# Editing a minibinder against elongation factor Ts

The target, elongation factor Ts from Verrucomicrobiota: MSSITKEDVVNLREKTGAGLIDCKRALADSNGDMEEAISLLRKKGVASAAKKAGRDAGEGIIAQHLNADRSKGILVEVNCETDFVAKNEDFIAFSREVAQDLLGNPEIDLESKRTEQVAKIGENIRISRSESLAPSGNGVVESYVHTGAKVAVLIAISTESVLSEESNSKVLSLAKDLCMHIAATSPVCVSRDDIPSELVEKEKEIALAQAEGKPAQAIEKIVQGKLEKYFSTSCLLEQPFVKDPDHVIRDLLSSLGNEIGAEIGVERFIRFQVGEDS

The starting binder, 64 residues long: MRRRRRRRRQFEIFKEIILELLSQGGISERALVALLRDADGDDVFAYFFRELAAEFRRRRRRRR

Modelled complex:
């Protein structure tokens, strides 16, 4: 029967991050052998994470990261089981680290970091999806994370040329406003030409059903009007700007482009909401 | 029930973002009036604007 000292337990905790009770138990099970106790704790953490991996994890946050020059950025959905954990400082910090890691190296293996967090927090954790953006030519990225981190938007703005510092600042200000707008209104796409044809046909079928009972000569006009409304609510460029609804988004981009002497546009955006599949 | 929960959640996000824009001086009363003129459809966008307008009317009445 080995004697386990307080120093041994503290040393094991410092090396492993495990709780004091688990460290005491591991040292007891290893008869005070520090190296064996470390091995036992590693096996326990892996087994605990495997046991929890099948649990539903529908809560969580959206984490974001932009590189320093705003040439690329990422959104990541990191899930947990409860909203209490979603607000936990260690979980939020882990989620931000995941976003940084993935933007820096998309091939990074995060499984050991994930299982370590599962062991610390006691809930299943999933890195459910991530997506990065960079403009294909000149441009910048910007993001918005709504309070509570349940919704976030990442946008890529294309610019005709490399911009002055003053012009770039104006583009970033508009980009932030556009991210907030997208978070609020959930557009499907940037322009109507980007909408998958099957979605347009589905909306046409709905419009036809809603026009049932109308004179045949009026049906085409009614359907066309409903489709134009669908585009004005679903396509970012055609939406009224929530900050100034007298103008549509396309006009804001044109106006700023004229002001700064360089054409700008929205190349792409991503909107993640915790619990949504797409 | 799922559709109602989703619409309610979407409206709350919409409202919170609009209130944040107001606190930054981003929306004027003219913009709010324009929002009211556009609240004439039956899509979720029109619903959000009508609900927002009602909320601002309640807030203004309480301050007077």
């Amino acid at each position: 029967m080995s004697s386990i000292t307080k120093e041994d337990v503290v040393n094991l905790r410092e090396k492993t991050g495990a709780g004091l009770i688990d460290c005491k138990r591991a040292l007891a099970d290893s008869n005070g052998d520090m190296e064996e106790a470390i091995s036992l704790l590693r096996k326990k953490g892996v087994a605990s994470a495997a046991k929890k991996a099948g649990r539903d994890a529908g809560e969580g946050i959206i984490a974001q990261h932009l590189n320093a020059d705003r040439s690329k950025g990422i959104l990541v959905e990191v899930n947990c089981e409860t909203d209490f954990v979603a607000k936990n400082e260690d979980f939020i910090a882990f989620s931000r680290e995941v976003a940084q890691d993935l933007l820096g190296n998309p091939e990074i293996d995060l499984e050991s970091k994930r299982t370590e967090q599962v062991a610390k927090i006691g809930e299943n954790i999933r890195i459910s999806r991530s997506e990065s953006l960079a403009p294909s030519g000149n441009g910048v990225v910007e993001s918005y994370v709504h309070t509570g981190a349940k919704v976030a938007v990442l946008i890529a703005i294309s610019t005709e040329s490399v911009l002055s510092e003053e012009s770039n600042s104006k583009v970033l200000s508009l980009a932030k406003d556009l991210c907030m707008h997208i978070a609020a209104t959930s557009p499907v796409c940037v322009s109507r030409d980007d909408i998958p044809s099957e979605l347009v046909e589905k909306e046409k079928e709905i419009a036809l059903a809603q026009a049932e009972g109308k004179p045949a000569q009026a049906i085409e006009k009614i359907v066309q009007g409903k489709l134009e409304k669908y585009f004005s609510t679903s396509c970012l460029l055609e939406q009224p700007f929530v900050k100034d609804p007298d103008h549509v988004i396309r006009d804001l981009l044109s106006s700023l482009g004229n002001e700064i002497g360089a054409e700008i546009g929205v190349e792409r955006f991503i909107r993640f909401q915790v619990g949504e599949d797409s | 029930m799922r559709r109602r929960r989703r619409r309610r959640r979407q409206f709350e996000i919409f409202k919170e973002i609009i209130l944040e824009l107001l606190s930054q001086g981003g929306i004027s009363e003219r913009a709010l009036v324009a929002l009211l003129r556009d609240a004439d459809g039956d899509d979720v966008f029109a619903y959000f604007f009508r609900e927002l307008a009602a909320e601002f009317r309640r807030r203004r009445r309480r301050r007077r």

All structures and binding outcomes here are computational predictions, not assay results. Residues numbered up to 64 belong to the binder, and higher numbers to the target.

The binder's first helix lies across a largely nonpolar patch around Met180, Ala183 and Ala184, bordered by Tyr144, His146 and Val151. The following loop and second helix meet the target loop bearing Val242, Lys243 and Pro245, while the third helix reaches Thr185 and Thr233. Each step edits the best design so far, called the parent.

## Step 1: Arg9Lys, Ile13Leu

The first helix takes lysine in place of Arg9, which grazes Gln273, and leucine in place of Ile13, which rests against Val151 and Gln273. Predicted binding holds, and the parent stays. The variant cannot be positioned reliably, so although both edits are conservative, their contacts are unknown.

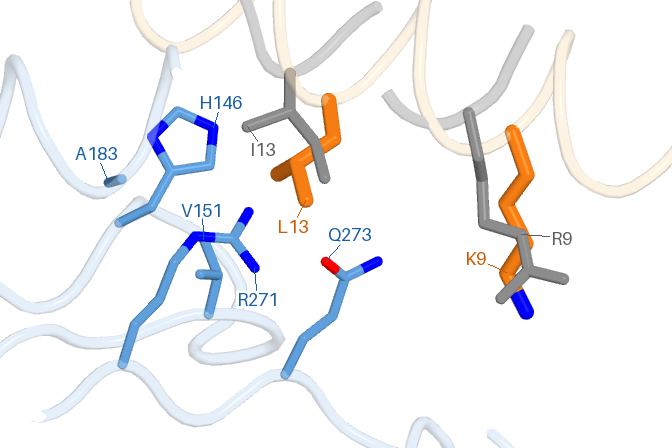
Ile13Leu and Arg9Lys near Val151 and Gln273, with old side chains gray, new ones orange and target residues blue. Each close-up shows one of several predicted models, with close polar atoms joined by dashes; the text goes by what most predictions agree on, which may be fewer bonds.

## Step 2: Asp43Pro, Phe48Leu

If we introduce proline in place of Asp43, a loop residue salt-bridged to Lys229, and leucine in place of Phe48, which skims Ala184 from the third helix, the prediction is steady binding. The parent stays. Neither new residue keeps a lasting target contact, and Phe45 leaves Thr185. Glu20 gains contact with Tyr144 and a hydrogen bond to His146, perhaps compensating.

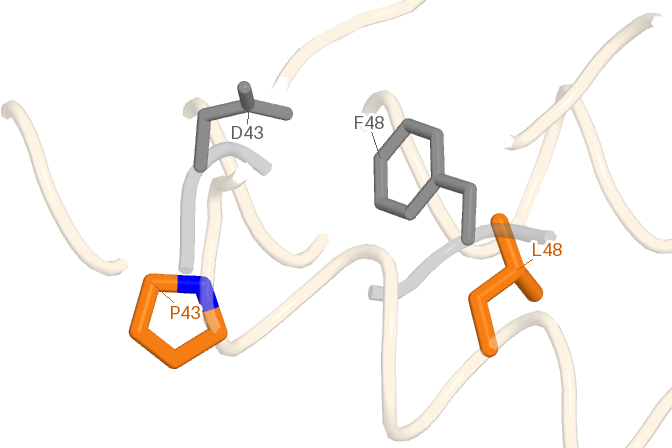
Asp43Pro and Phe48Leu, with the old binder laid onto the new pose and no target residue close enough to draw.

## Step 3: Glu16Val, Ile18Leu, Arg37Asn

Valine goes in place of Glu16, which hydrogen-bonds to His146; leucine in place of Ile18, which meets Val242; and asparagine in place of Arg37, which has no stable contact. Compared with the parent, this set is predicted to reduce affinity and is dropped. No dependable pose emerges. Valine's side chain cannot hydrogen-bond to histidine, but any of the edits could be responsible.

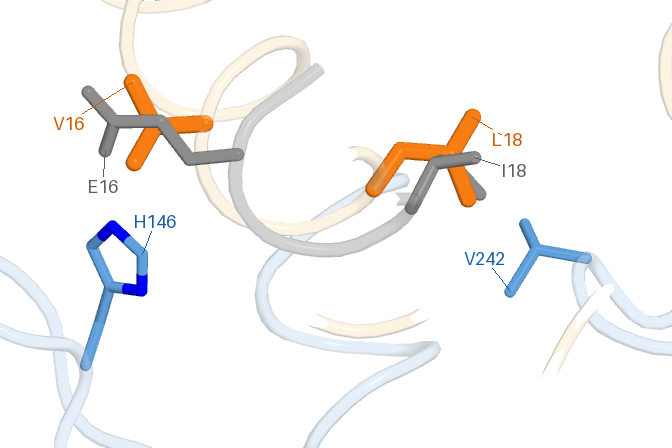
Ile18Leu and Glu16Val with Val242 and His146.

## Step 4: Gly26Glu

With glutamate in place of Gly26, a loop residue only brushing Lys243, binding is expected to increase. The variant becomes the parent. Glu26 lies along Lys243 and forms a salt bridge with it. That pairing probably explains the gain, which comes even though Glu20 loses its hydrogen bond to Tyr144 and its contact with Met180.

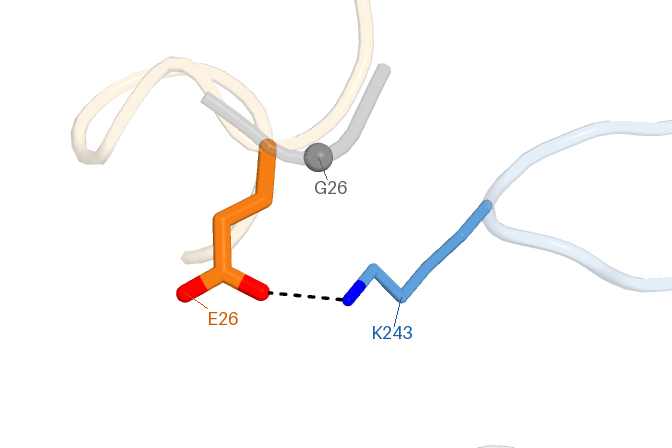
Gly26Glu with Lys243.

## Step 5: Ala31Leu, Leu35Phe

The second helix takes leucine in place of Ala31 and phenylalanine in place of Leu35, both of which rest on Pro245. Modelled binding holds, and the parent stays. Both new side chains keep that contact, Phe35 also reaches Val242, and Glu20 hydrogen-bonds to Thr147. Extra nonpolar bulk here seems tolerated but unrewarded.

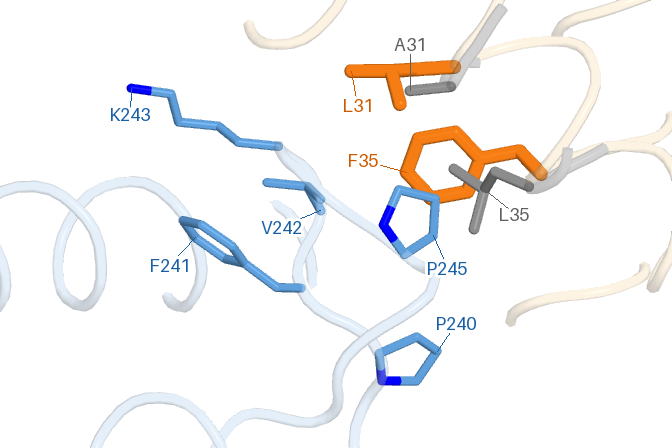
Leu35Phe and Ala31Leu beside the target loop from Pro240 to Pro245.

## Step 6: Glu16Asp, Asp43Pro

If we put aspartate in place of Glu16, the hydrogen-bond partner of His146, and proline in place of Asp43, the partner of Lys229, we see steady predicted binding. Neither edit is kept. The shorter Asp16 only grazes His146, Pro43 makes no lasting contact, and Ile13 gains contact with Gln273. Neither polar link appears essential in this parent.

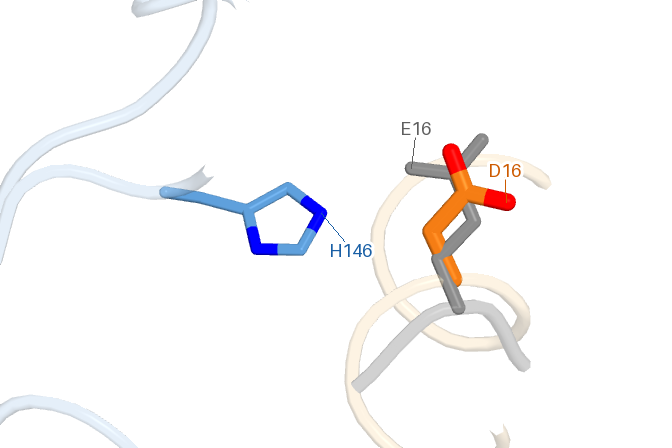
Glu16Asp with His146.

## Step 7: Arg9Glu, Leu21Tyr

Glutamate goes in place of Arg9, at the fringe near Gln273, and tyrosine in place of Leu21, which contacts Met180 and Lys243. The pair is predicted to enhance affinity and is carried forward.

Tyr21 keeps the leucine's contacts and also reaches Asp177, with which it hydrogen-bonds, while Glu9 remains marginal. Elsewhere, Phe14 gains Val242, Glu16 settles against His146, and Glu20 recovers its bond to Tyr144. A ring with a hydroxyl tip suits a spot where nonpolar surface meets a carboxylate, making tyrosine the likelier contributor, though it is not tested alone.

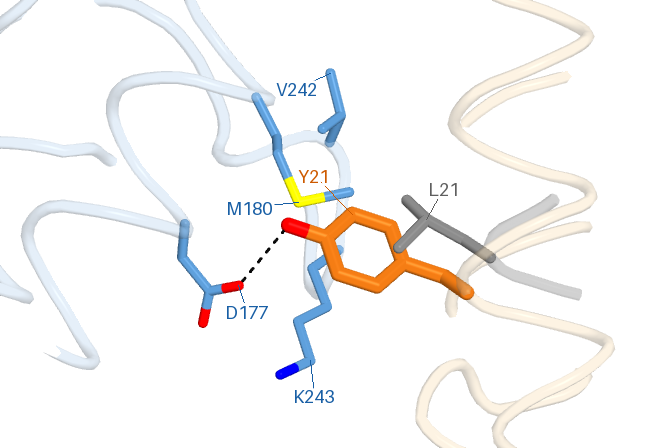
Leu21Tyr among Asp177, Met180, Val242 and Lys243.

## Step 8: Ile17Asn, Tyr21Lys

Asparagine goes in place of Ile17, which covers Met180, Ala183 and Ala184, and lysine in place of Tyr21, which spans Asp177, Met180 and Lys243. Binding is expected to decrease sharply, and the parent stays. The variant has no reliable placement. Polar groups facing the nonpolar patch would be costly to bury, and the tyrosine ring is gone too; the effects cannot be separated.

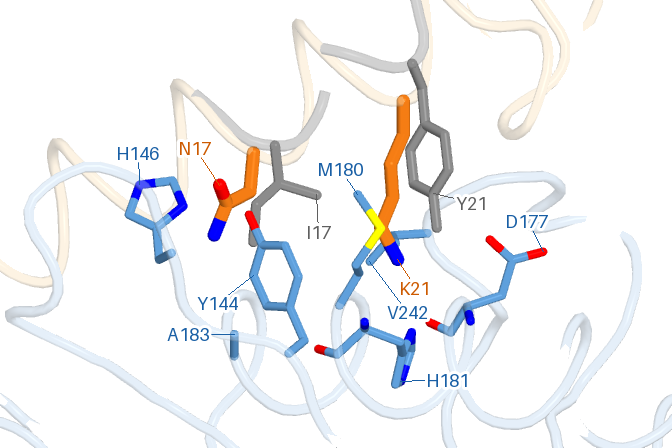
Ile17Asn and Tyr21Lys laid onto the earlier pose, near Asp177, Met180 and Ala183.

## Step 9: Phe14Tyr, Ala31Leu

Here tyrosine stands in place of Phe14, which contacts Ala184 and Val242, and leucine in place of Ala31, now only skirting Lys243, Asp244 and Pro245. Predicted binding worsens, and both are dropped. Tyr14 keeps the same partners and Leu31 meets Pro245, but Ala34 leaves Pro245 and Glu20 loses its bond to Tyr144. Since Leu31 was tolerated in step 5, a hydroxyl in nonpolar surroundings is the more plausible cause, though unproven.

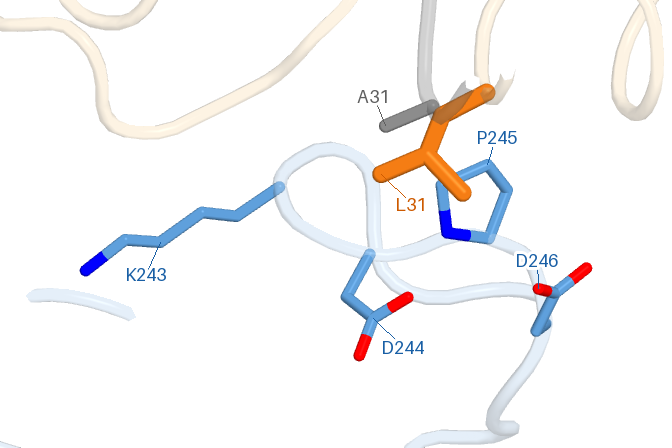
Ala31Leu beside Lys243, Asp244, Pro245 and Asp246.

## Step 10: Asp38Glu

If we introduce glutamate in place of Asp38, a second-helix residue without a stable target contact, the prediction is looser binding. The parent stays. Glu38 just reaches Pro240, while Glu20 lets go of Tyr144 and Met180. Those same losses accompanied a gain in step 4, so the contacts do not explain this result.

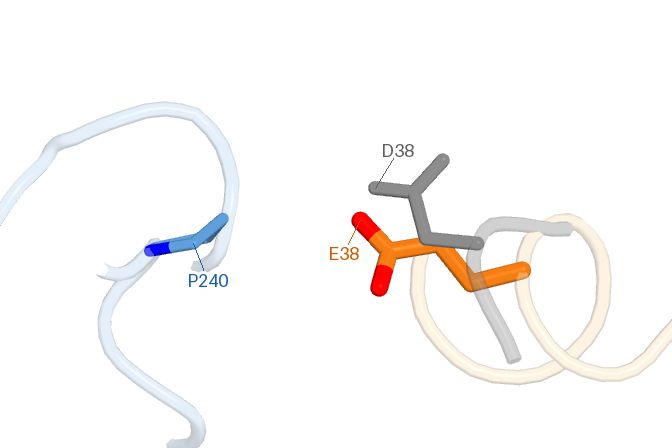
Asp38Glu with Pro240.

## Step 11: Ile17Val, Leu35His

Valine goes in place of Ile17, over Met180, Ala183 and Ala184, and histidine in place of Leu35, against Val242 and Pro245. These edits are predicted to enhance affinity, giving a new parent.

The pose shifts. Val17 retains Met180 and Ala184, while His35 stays on Pro245 and hydrogen-bonds to Asp246. Asp43 regains its salt bridge to Lys229 and Phe45 settles on Thr185 and Thr233, although Ile13 leaves Val151 and Ala34 leaves Pro245. Histidine offers a hydrogen-bond donor that Phe35 lacked, and the smaller, still nonpolar valine may let the helix reseat. Either or both could account for the gain.

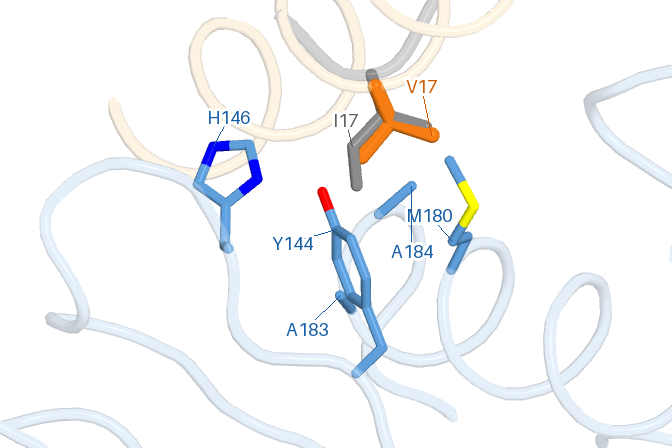
Ile17Val with Met180, Ala183 and Ala184.

## Step 12: Ile13Phe, Tyr21Asn, Phe49Met

Phenylalanine goes in place of Ile13, now against His146; asparagine in place of Tyr21, which bonds to Asp177 and covers Met180; and methionine in place of Phe49, on Pro245. Binding is expected to fall far below the parent's, and the set is discarded. Its pose is uncertain. As in step 8, a steep drop accompanies loss of Tyr21, though crowding at position 13 or losing the Phe49 ring could contribute.

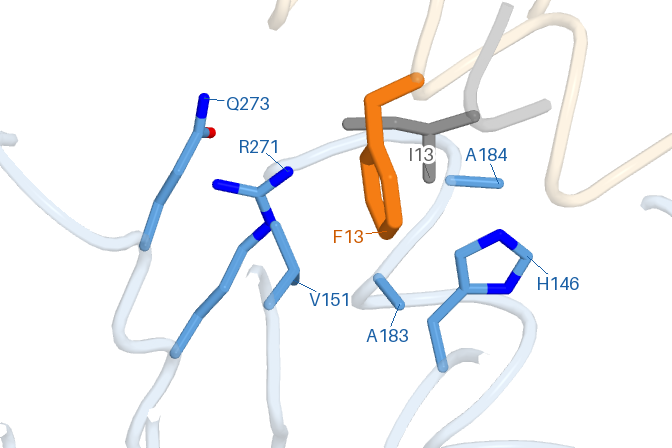
Ile13Phe near His146, Val151, Arg271 and Gln273.

## Step 13: Phe14Leu, Glu26Ile, Phe45Trp

This step puts leucine in place of Phe14, against Ala184 and Val242; isoleucine in place of Glu26, paired with Lys243; and tryptophan in place of Phe45, among Thr185, Thr233, Gln239 and Pro240. Computed binding worsens greatly, and the parent stays. No trustworthy pose results. Isoleucine cannot form the salt bridge, leucine may underfill its site and tryptophan may overfill its own, but their shares are unknown.

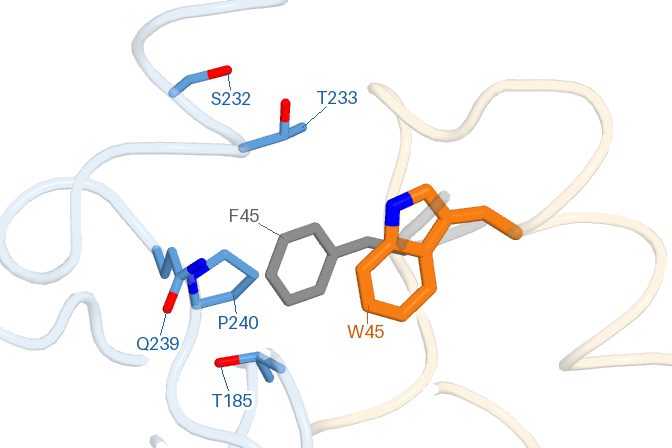
Phe45Trp laid onto the earlier pose, among Thr185, Thr233, Gln239 and Pro240.

## Step 14: Leu22Met, Gln24Arg, Ala34Arg

None of the residues edited here has a lasting target contact. If we introduce methionine in place of Leu22, and arginine in place of both Gln24 and Ala34, we see tighter predicted binding. All are carried forward.

Arg34 forms a salt bridge with Asp246, Arg24 lies against Met180, and Met22 remains uninvolved. Leu32 gains Pro245 and Val44 gains Thr233. The long arginines plausibly extend the interface enough to outweigh two costs: Glu26 nears the like-charged Asp177, and Gln10 loses hydrogen bonds to Arg271 and the backbone of Ala183 and Ala184.

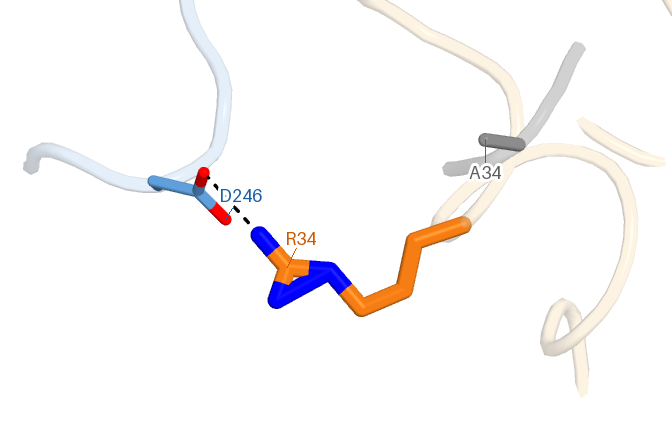
Ala34Arg with Asp246, the old binder laid onto the new pose.

## Step 15: Ile18Leu, Glu20Ile

Leucine in place of Ile18, which contacts Val242, together with isoleucine in place of Glu20, which brushes Met180, is predicted to reduce affinity. The parent stays. Leu18 keeps Val242, Ile20 rests on Met180 and Gln10 recovers its hydrogen bonds, but Leu32 leaves Pro245 and Asp43 leaves Lys229. Local gains may come at the expense of the overall fit. Both variants carrying Leu18 fare worse, though neither isolates it.

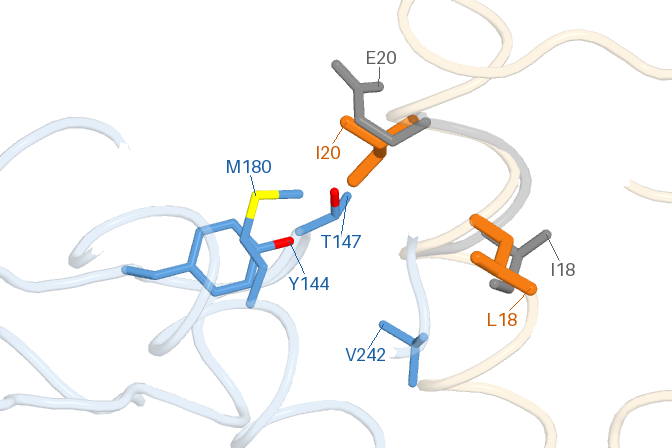
Glu20Ile and Ile18Leu with Tyr144, Thr147, Met180 and Val242.

## Step 16: Ile27Leu

With leucine in place of Ile27, a loop residue lying against Lys243, binding is expected to decrease, and the edit is dropped. Leu27 only grazes Lys243, Leu32 leaves Pro245, and His35 loses Asp246; a new salt bridge from Asp42 to Lys229 does not make up for this. Isoleucine's branching near the backbone probably helps seat the loop and the helix beyond it.

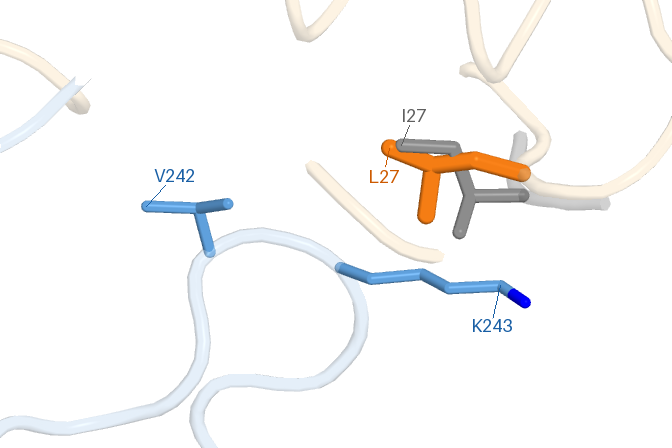
Ile27Leu with Val242 and Lys243.

## The resulting design

The best design overall comes from step 14: MRRRRRRREQFEIFKEVILEYMSRGEISERALVRHLRDADGDDVFAYFFRELAAEFRRRRRRRR

It carries Glu9, Val17, Tyr21, Met22, Arg24, Glu26, Arg34 and His35. Its predicted binding is far better than the starting binder's, and its interface is modelled with confidence.

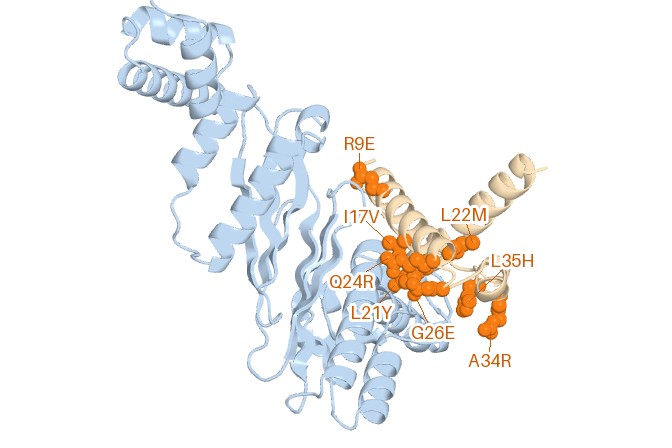
The whole final complex, target pale blue and binder pale orange, with side chains that differ from the start as orange spheres.

## What this target wants

The predictions favor a nonpolar face on the first helix: Ile13 against His146 and Val151, Phe14 between Ala184 and Val242, a compact Val17 over Met180 and Ala184, and Ile18 on Val242. Tyr21 suits the edge of this patch, covering Met180 while bonding to Asp177. Phe45 and Phe49 supply aromatic contacts from the third helix.

Along the target's loop, they favor matched charges and shapes: an acid at binder position 26 and isoleucine at 27 for Lys243, and arginine at 34 with histidine at 35 for Asp246. Only the preferences at 26 and 27 rest on single edits; the others are inferred from combinations.

The predictions argue against asparagine at 17, giving up the tyrosine at 21, altering Phe14, and lengthening Asp38. Extra bulk at 31 shows no benefit, and swapping isoleucine for leucine should not be assumed harmless.